# Side-chain swaps in a nanobody against ribosomal protein bS6

The target is small ribosomal subunit protein bS6 from Chloroflexota.

Target sequence: MANSDLREYELVFIVQPEMDEQGVAAINDRVGQIVNAQSGSITTTEMWGRRALAYPIGKFFEGQYVLHRFQMLPEAAGEIDRLLRFNENVIRYLLIRTDE

Starting nanobody, numbered sequentially along the chain: QVQLVETGGGSVQAGDSLTLSCAASERTVRNYVMGWYRQVPGKEREPVAALWPGLGTTNYADSVEGRFTISRDNAKNTMYLRMSSLKPEDTAVYYCAASRYLPGPSGYTYWGQGTQVTVSS

In silico complex, binder last:
Amino acid sequence: MANSDLREYELVFIVQPEMDEQGVAAINDRVGQIVNAQSGSITTTEMWGRRALAYPIGKFFEGQYVLHRFQMLPEAAGEIDRLLRFNENVIRYLLIRTDE
Amino acid sequence: QVQLVETGGGSVQAGDSLTLSCAASERTVRNYVMGWYRQVPGKEREPVAALWPGLGTTNYADSVEGRFTISRDNAKNTMYLRMSSLKPEDTAVYYCAASRYLPGPSGYTYWGQGTQVTVSS
């Protein structure tokens, strides 16, 4: 039987344009830890680098985009939200469930 | 091709409220940042409000924060801008816009035709 509680997600987070590679890697590691602790796994990580924002946010017209695709239990979405909301270098993040 | 159609513009008095609607031809709520821009003749188009997919995070221009509210109805593929406490300086053509939240080779912004809002003192 498949684990019917796992869901597929796409997470995009956008960090301020001056953040260094070490800072971005630290966020990636924390996301991975949360996903793995919730019986999930990261299937894709894409580092897109500095890109124009789809819409300006405050003074920012650009940001550094990181994309993760993964499976996890839906109950963990709040933990991802809290991680990224508390990081002052994260301009925006979008957690999208993709199997619906 | 995403098509956007604005409705709800008009002439009102300062202090009045007005709600703009933006109907989308297809499912934009999952893949797009939906937003409103406005333009006064002779000036550049400026951002007003945006609604991001996922958790539905919003952002507003400083000049409208606290007075304008962006929202959406996912079942109707329609986004709204509720404008309260309107001021004469809010007079502009308002444009609905949709951009993919994931940048790519074709990071195109789709625009509506615009709707005039006129606020008299």

All structures and binding outcomes here come from computation, and none has been measured.

## Tyrosine 101 to isoleucine

Swapping tyrosine 101 to isoleucine in the binder's CDR3 ranks worse than the starting design. The tyrosine hydrogen-bonds to target Glu10 and rests against target Val12 and Leu94. Isoleucine has neither its hydroxyl nor its reach, which may explain the loss, though the variant cannot be placed reliably on the target.

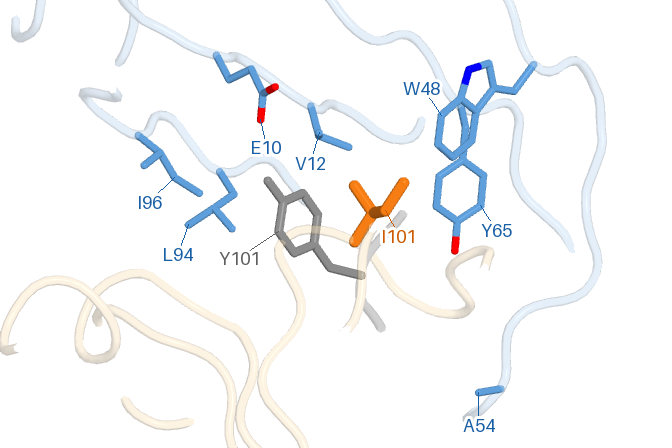
Tyrosine 101 to isoleucine, with the old side chain gray, the new one orange, and target residues including Glu10, Val12 and Leu94 blue. Here and below, any dashes link polar atoms that lie close in one sampled model; the text counts only contacts that most of the models share.

## Proline 53 to leucine

Changing proline 53 to leucine in CDR2 is predicted to weaken binding. Proline lies against target Leu94, while the leucine variant has no dependable binding geometry. Both residues are nonpolar, so proline's compact shape or backbone restraint may be what matters.

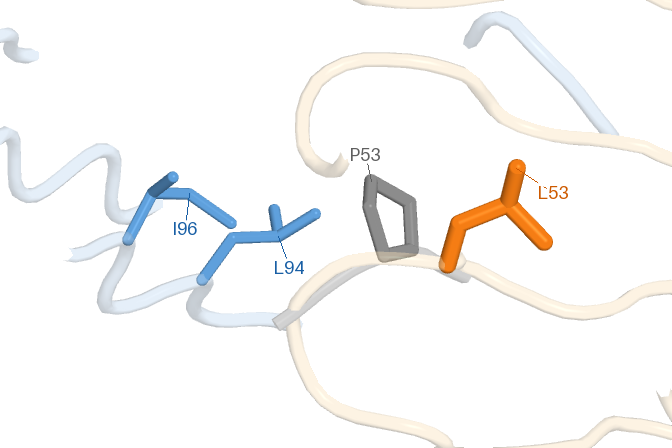
Proline 53 to leucine, overlaid on the earlier design's pose, beside target Leu94 and Ile96.

## Proline 103 to glycine

With proline 103 changed to glycine in CDR3, the nanobody is predicted to bind much more tightly. Proline sits against target Arg51 and Tyr65, whereas glycine only grazes target Ala52, Ala54 and Tyr65.

The gains lie elsewhere. Binder Leu102 adds a backbone hydrogen bond to target Tyr65 and contact with target Arg92, and binder Ala61 adds a backbone hydrogen bond to target Tyr55, although binder Trp52 leaves target Leu94. Glycine's flexibility plausibly lets the loop seat its neighboring leucine better. This variant becomes the best design so far.

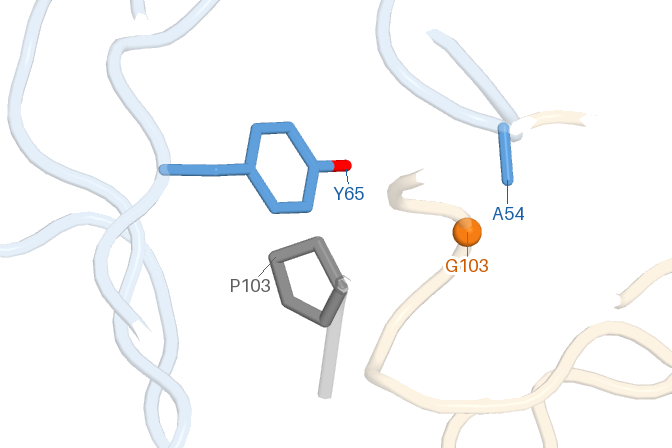
Proline 103 to glycine, with the old binder overlaid on the new pose, near target Ala54 and Tyr65.

## Glycine 103 to valine

Taking the new glycine 103 to valine ranks about the same as the best design so far. Valine makes fuller contact with target Tyr65, and the backbones of binder Leu102 and target Ala54 form a hydrogen bond, but binder Pro105 loses target Trp48. Gains and losses may cancel, and glycine stays.

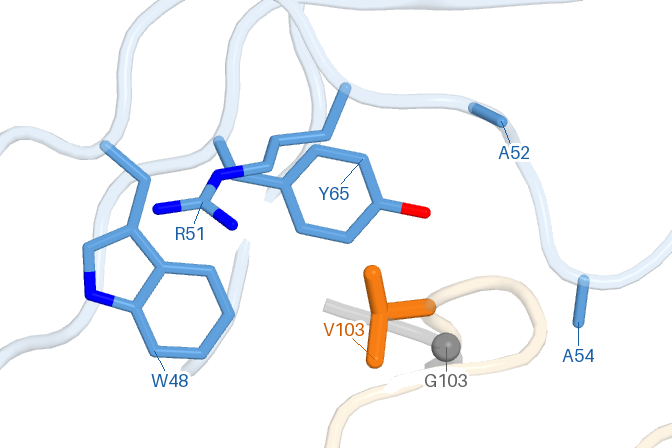
Glycine 103 to valine among target Trp48, Arg51, Ala52, Ala54 and Tyr65.

## Glycine 104 to phenylalanine

The swap of glycine 104 to phenylalanine in CDR3 is computed to be unfavorable. Glycine skims target Trp48, Arg51 and Tyr65, and the new ring presses against those same residues. Added contact does not account for the result, so the cost may lie in the loop's conformation.

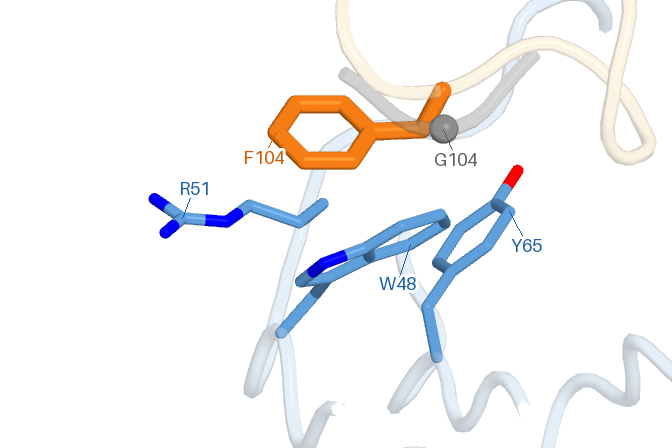
Glycine 104 to phenylalanine beside target Trp48, Arg51 and Tyr65.

## Glycine 103 to aspartate

Changing CDR3 glycine 103 to aspartate is expected to hurt badly. Glycine's light contacts with target Ala52, Ala54 and Tyr65 give way to an uncertain placement of the nanobody. Shielding a carboxylate from water beside these largely nonpolar residues could be costly.

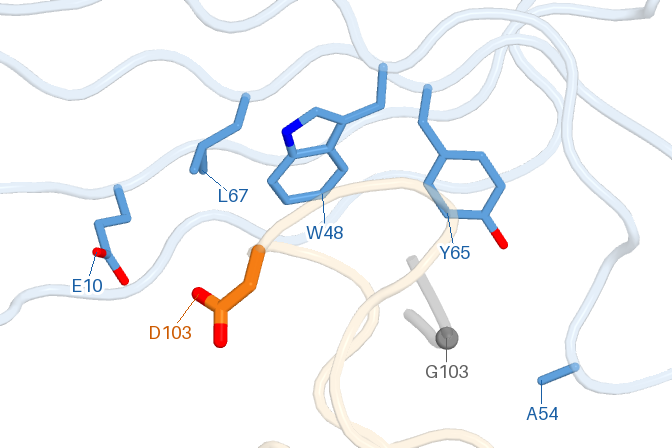
Glycine 103 to aspartate, overlaid on the earlier design's pose, with target Trp48, Ala54 and Tyr65.

## Proline 53 to lysine

The variant taking CDR2 proline 53 to lysine is expected to be a much weaker binder. Lysine keeps the contact with target Leu94. Around target Tyr55, binder Asn59 loses its packing and binder Ala61 its backbone hydrogen bond, while binder Tyr37 gains contact. These shifts suggest that proline helps set how CDR2 lies.

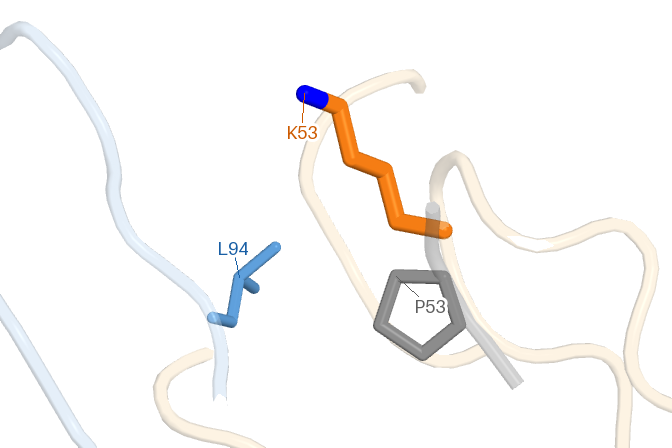
Proline 53 to lysine next to target Leu94.

## Tyrosine 101 to methionine

Swapping CDR3 tyrosine 101 to methionine ranks far worse. In the best design so far, the tyrosine hydrogen-bonds to target Glu10 and nestles against it and target Trp48 and Leu67. Methionine yields no trustworthy pose, suggesting again that hydrophobicity alone cannot replace the ring and hydroxyl.

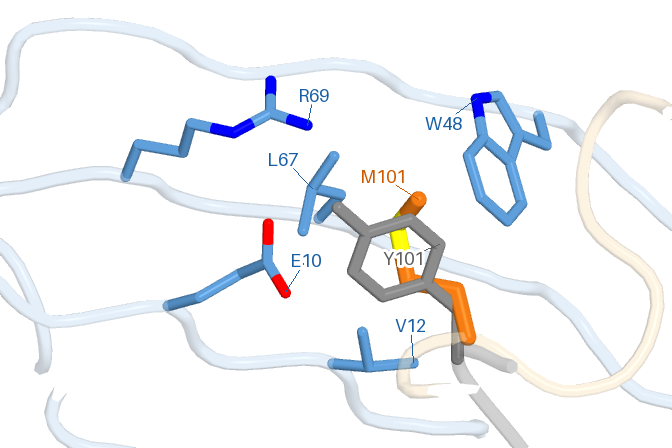
Tyrosine 101 to methionine among target Glu10, Val12, Trp48, Leu67 and Arg69.

## Arginine 100 to lysine

Changing arginine 100 to lysine in CDR3 leaves predicted binding essentially unchanged. Arginine forms a salt bridge with target Glu10, which lysine hardly reaches. The bridge may contribute little, or a new contact between binder Tyr101 and target Val12 may compensate. Arginine is retained.

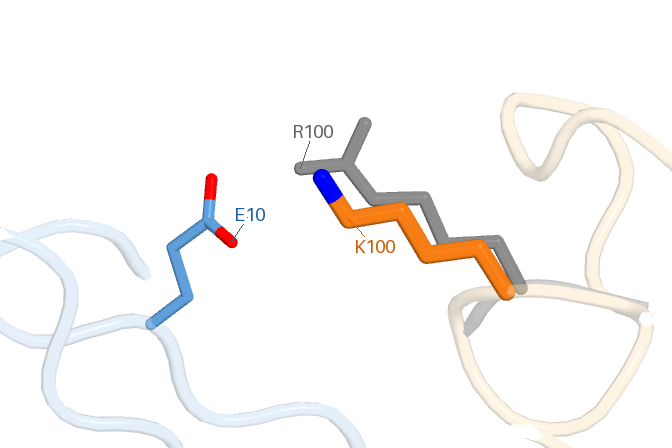
Arginine 100 to lysine beside target Glu10.

## Tyrosine 101 to lysine

The swap of CDR3 tyrosine 101 to lysine is computed to be strongly unfavorable. Lysine replaces the hydrogen bond to target Glu10 with a salt bridge, but gives up the packing against target Trp48 and Leu67 and brings positive charge near target Arg69. The ion pair apparently cannot repay those costs.

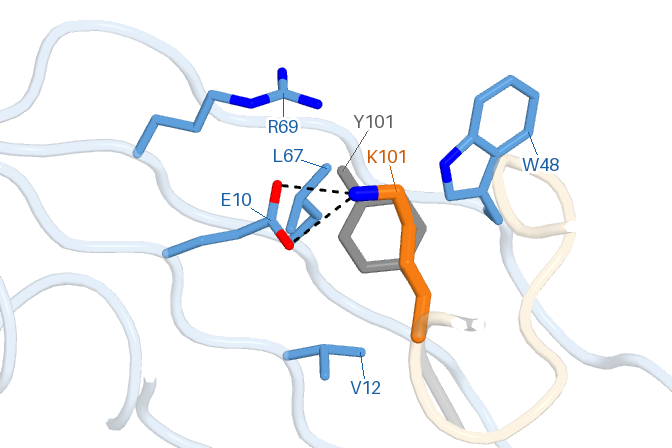
Tyrosine 101 to lysine with target Glu10, Trp48, Leu67 and Arg69.

## Leucine 102 to alanine

With leucine 102 trimmed to alanine in CDR3, the design is predicted to bind more weakly. Leucine fits against target Val12, Ile14, Arg92, Tyr93 and Leu94 on the strands. Alanine preserves only the backbone hydrogen bond to target Tyr65, and its methyl group is probably too small to cover this patch.

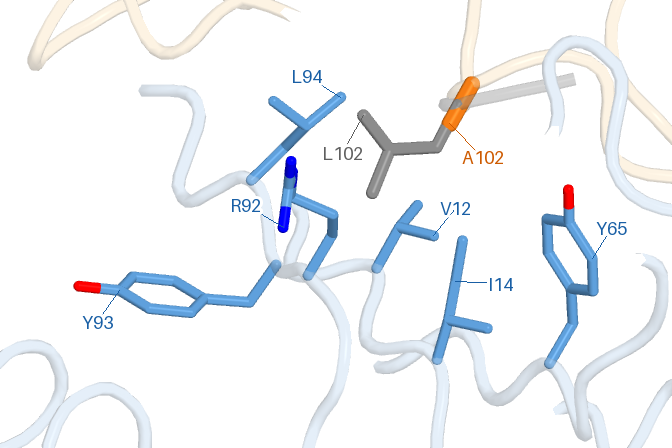
Leucine 102 to alanine among target Val12, Ile14, Tyr65, Arg92, Tyr93 and Leu94.

## Glycine 103 to arginine

Taking CDR3 glycine 103 to arginine ranks far worse. Glycine brushes target Ala52, Ala54 and Tyr65, while the arginine variant settles into no reliable arrangement. Together with aspartate, this suggests that neither charge suits the site.

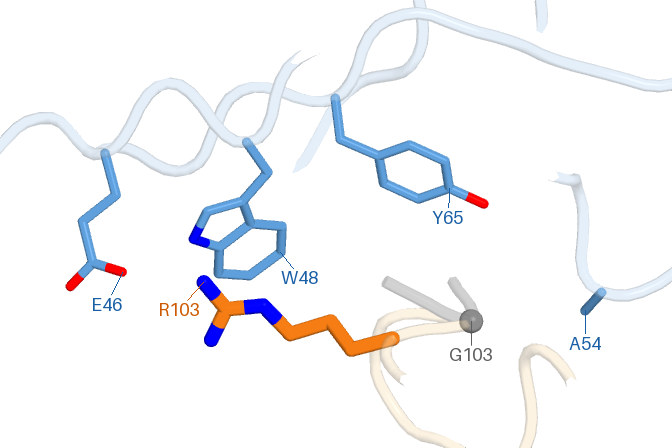
Glycine 103 to arginine, overlaid on the earlier design's pose, with target Glu46, Trp48, Ala54 and Tyr65.

## Glycine 104 to serine

Swapping CDR3 glycine 104 to serine is expected to hurt. Serine meets target Trp48 and Tyr65 more fully, but binder Pro105 loses that tryptophan, and the binder's contacts around target Tyr55 reshuffle. Since small and large replacements both fare worse, the loop may depend on glycine's backbone freedom.

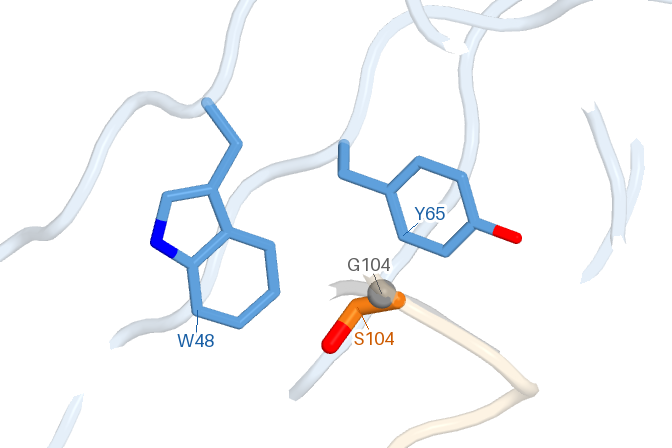
Glycine 104 to serine beside target Trp48 and Tyr65.

## Proline 53 to arginine

The variant changing CDR2 proline 53 to arginine is predicted to bind far more weakly. Contact with target Leu94 survives, but hydrogen bonds from binder Tyr37 to target Ala54 and binder Ala61 to target Tyr55 disappear, while binder Ala49 gains one to that tyrosine. As with lysine, a long charged side chain may compound the loss of proline's rigidity.

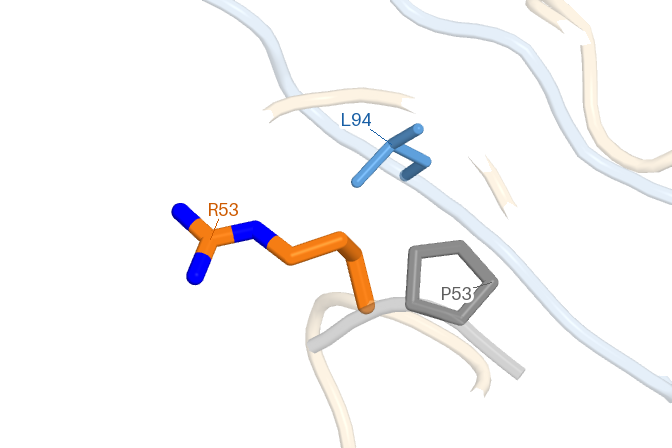
Proline 53 to arginine next to target Leu94.

## Threonine 57 to arginine

Changing threonine 57 to arginine in CDR2 is computed to be favorable. Both residues lean on target Arg92, and arginine puts a like charge close to it, so the local chemistry does not explain the gain.

Elsewhere, binder Val33 and Tyr37 gain contact with target Tyr55, and binder Pro47 with target Pro56, while binder Asn59 and Ala61 lose their contacts with target Tyr55. A better overall fit around this target loop is one possible reason. Arg57 joins Gly103 in the best design so far.

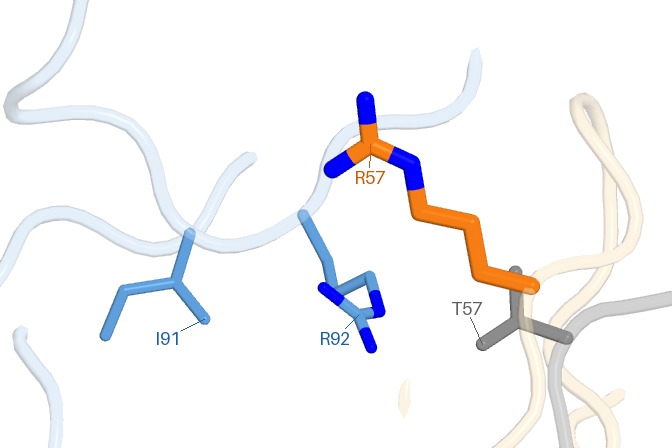
Threonine 57 to arginine beside target Ile91 and Arg92.

## Alanine 97 to valine

Swapping alanine 97 to valine at the base of CDR3 ranks far worse. Alanine lies just within reach of target Tyr55. Valine makes no consistent target contact, and binder Asn59 loses target Ile57. These small changes hardly explain so large a drop, though the branched side chain might disturb the nanobody's own packing.

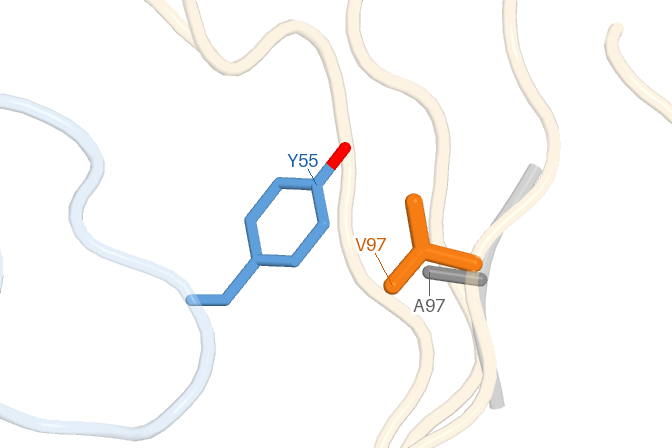
Alanine 97 to valine near target Tyr55.

## Glycine 103 to alanine

With CDR3 glycine 103 changed to alanine, the design is expected to be a much weaker binder. Glycine now grazes only target Tyr65, and alanine adds faint contact with target Trp48 and Ala54. Despite some new packing elsewhere, binder Tyr37 loses its hydrogen bond to target Ala54, binder Pro47 leaves target Pro56, and binder Trp52 leaves target Ile14.

The interface seems to shift as a whole. Simple crowding is a doubtful explanation, because the larger valine is tolerated, albeit in the design without Arg57.

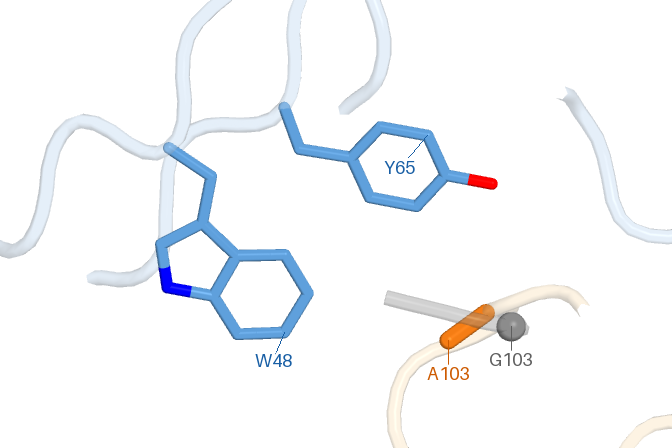
Glycine 103 to alanine beside target Trp48 and Tyr65.

## Glycine 35 to leucine

The swap of glycine 35 to leucine in CDR1 is computed to be roughly neutral. Leucine rests against target Tyr55, which glycine scarcely meets, and binder Asn59 and Ala61 regain their contacts with it. However, binder Val33 and Tyr37 lose theirs, and Tyr37 drops its hydrogen bond to target Ala54. This looks like an even trade, and glycine stays.

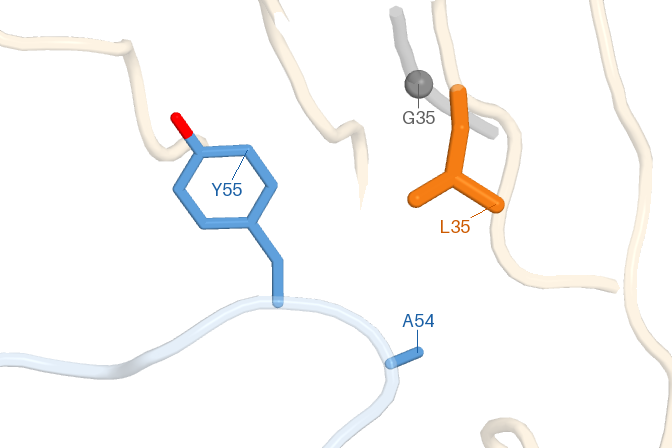
Glycine 35 to leucine near target Ala54 and Tyr55.

## Glycine 54 to tyrosine

Changing glycine 54 to tyrosine in CDR2 is expected to hurt substantially. Glycine only skims target Leu94, whereas tyrosine hydrogen-bonds to target Asp81 and lies against it and target Tyr93. Binder Pro47 loses target Pro56. The contacts leave the size of the drop unexplained, though the loop may need a backbone shape that favors glycine.

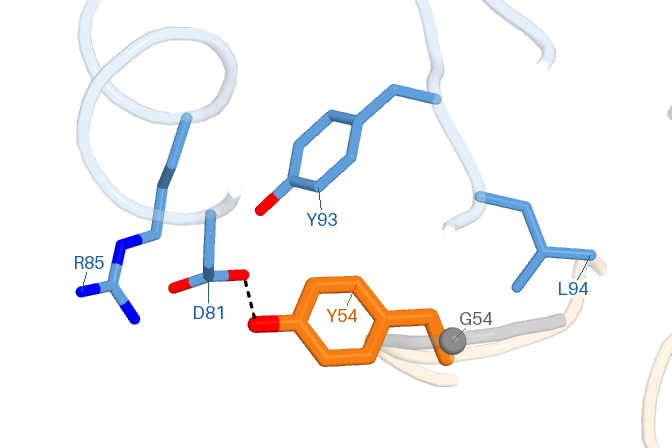
Glycine 54 to tyrosine among target Asp81, Arg85, Tyr93 and Leu94.

## The design with proline 103 to glycine and threonine 57 to arginine

The best design overall carries proline 103 to glycine and threonine 57 to arginine. It ranks far better than the start, and its interface is predicted with confidence.

Final sequence: QVQLVETGGGSVQAGDSLTLSCAASERTVRNYVMGWYRQVPGKEREPVAALWPGLGRTNYADSVEGRFTISRDNAKNTMYLRMSSLKPEDTAVYYCAASRYLGGPSGYTYWGQGTQVTVSS

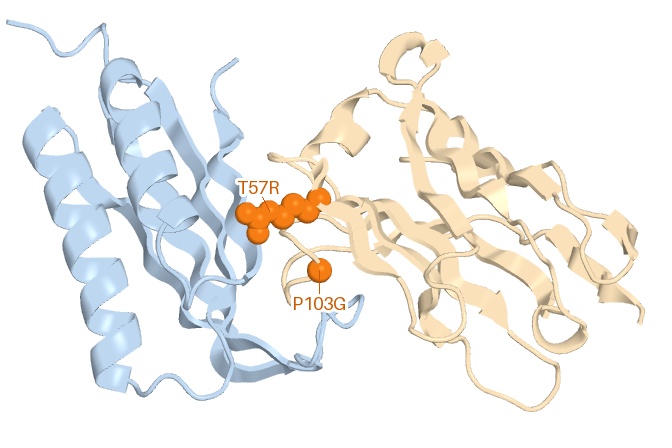
The whole complex, with the target pale blue, the binder pale orange, and the changed residues Arg57 and Gly103 as orange spheres.

## What this target wants from a binder

The predictions favor a CDR3 that covers the target's strands with aromatic and aliphatic side chains. Binder Tyr101 pairs a hydrogen bond to target Glu10 with ring packing against target Val12, Trp48 and Leu67, and isoleucine, methionine and lysine all fall short. Binder Leu102 supplies nonpolar bulk for the patch around target Val12, Ile14 and Leu94. At binder position 100, arginine and lysine serve about equally.

The target loop from Ala54 to Ile57 is held by binder Val33, Tyr37, Pro47, Ala50, Trp52 and Asn59, through packing and hydrogen bonds to its backbone. No swap tests these binder residues, so their role rests on modelled contacts alone. At binder position 57, arginine is favored over threonine despite the nearby target Arg92.

The predictions also favor keeping the binder residues that probably shape its loops: Pro53, Gly54, Ala97, Gly103 and Gly104. At position 103, only valine matches glycine, while proline, alanine and charged residues are best avoided, as are long positive side chains at position 53. Enlarging Gly54 or Gly104 is also disfavored, even though the new side chains touch more of the target.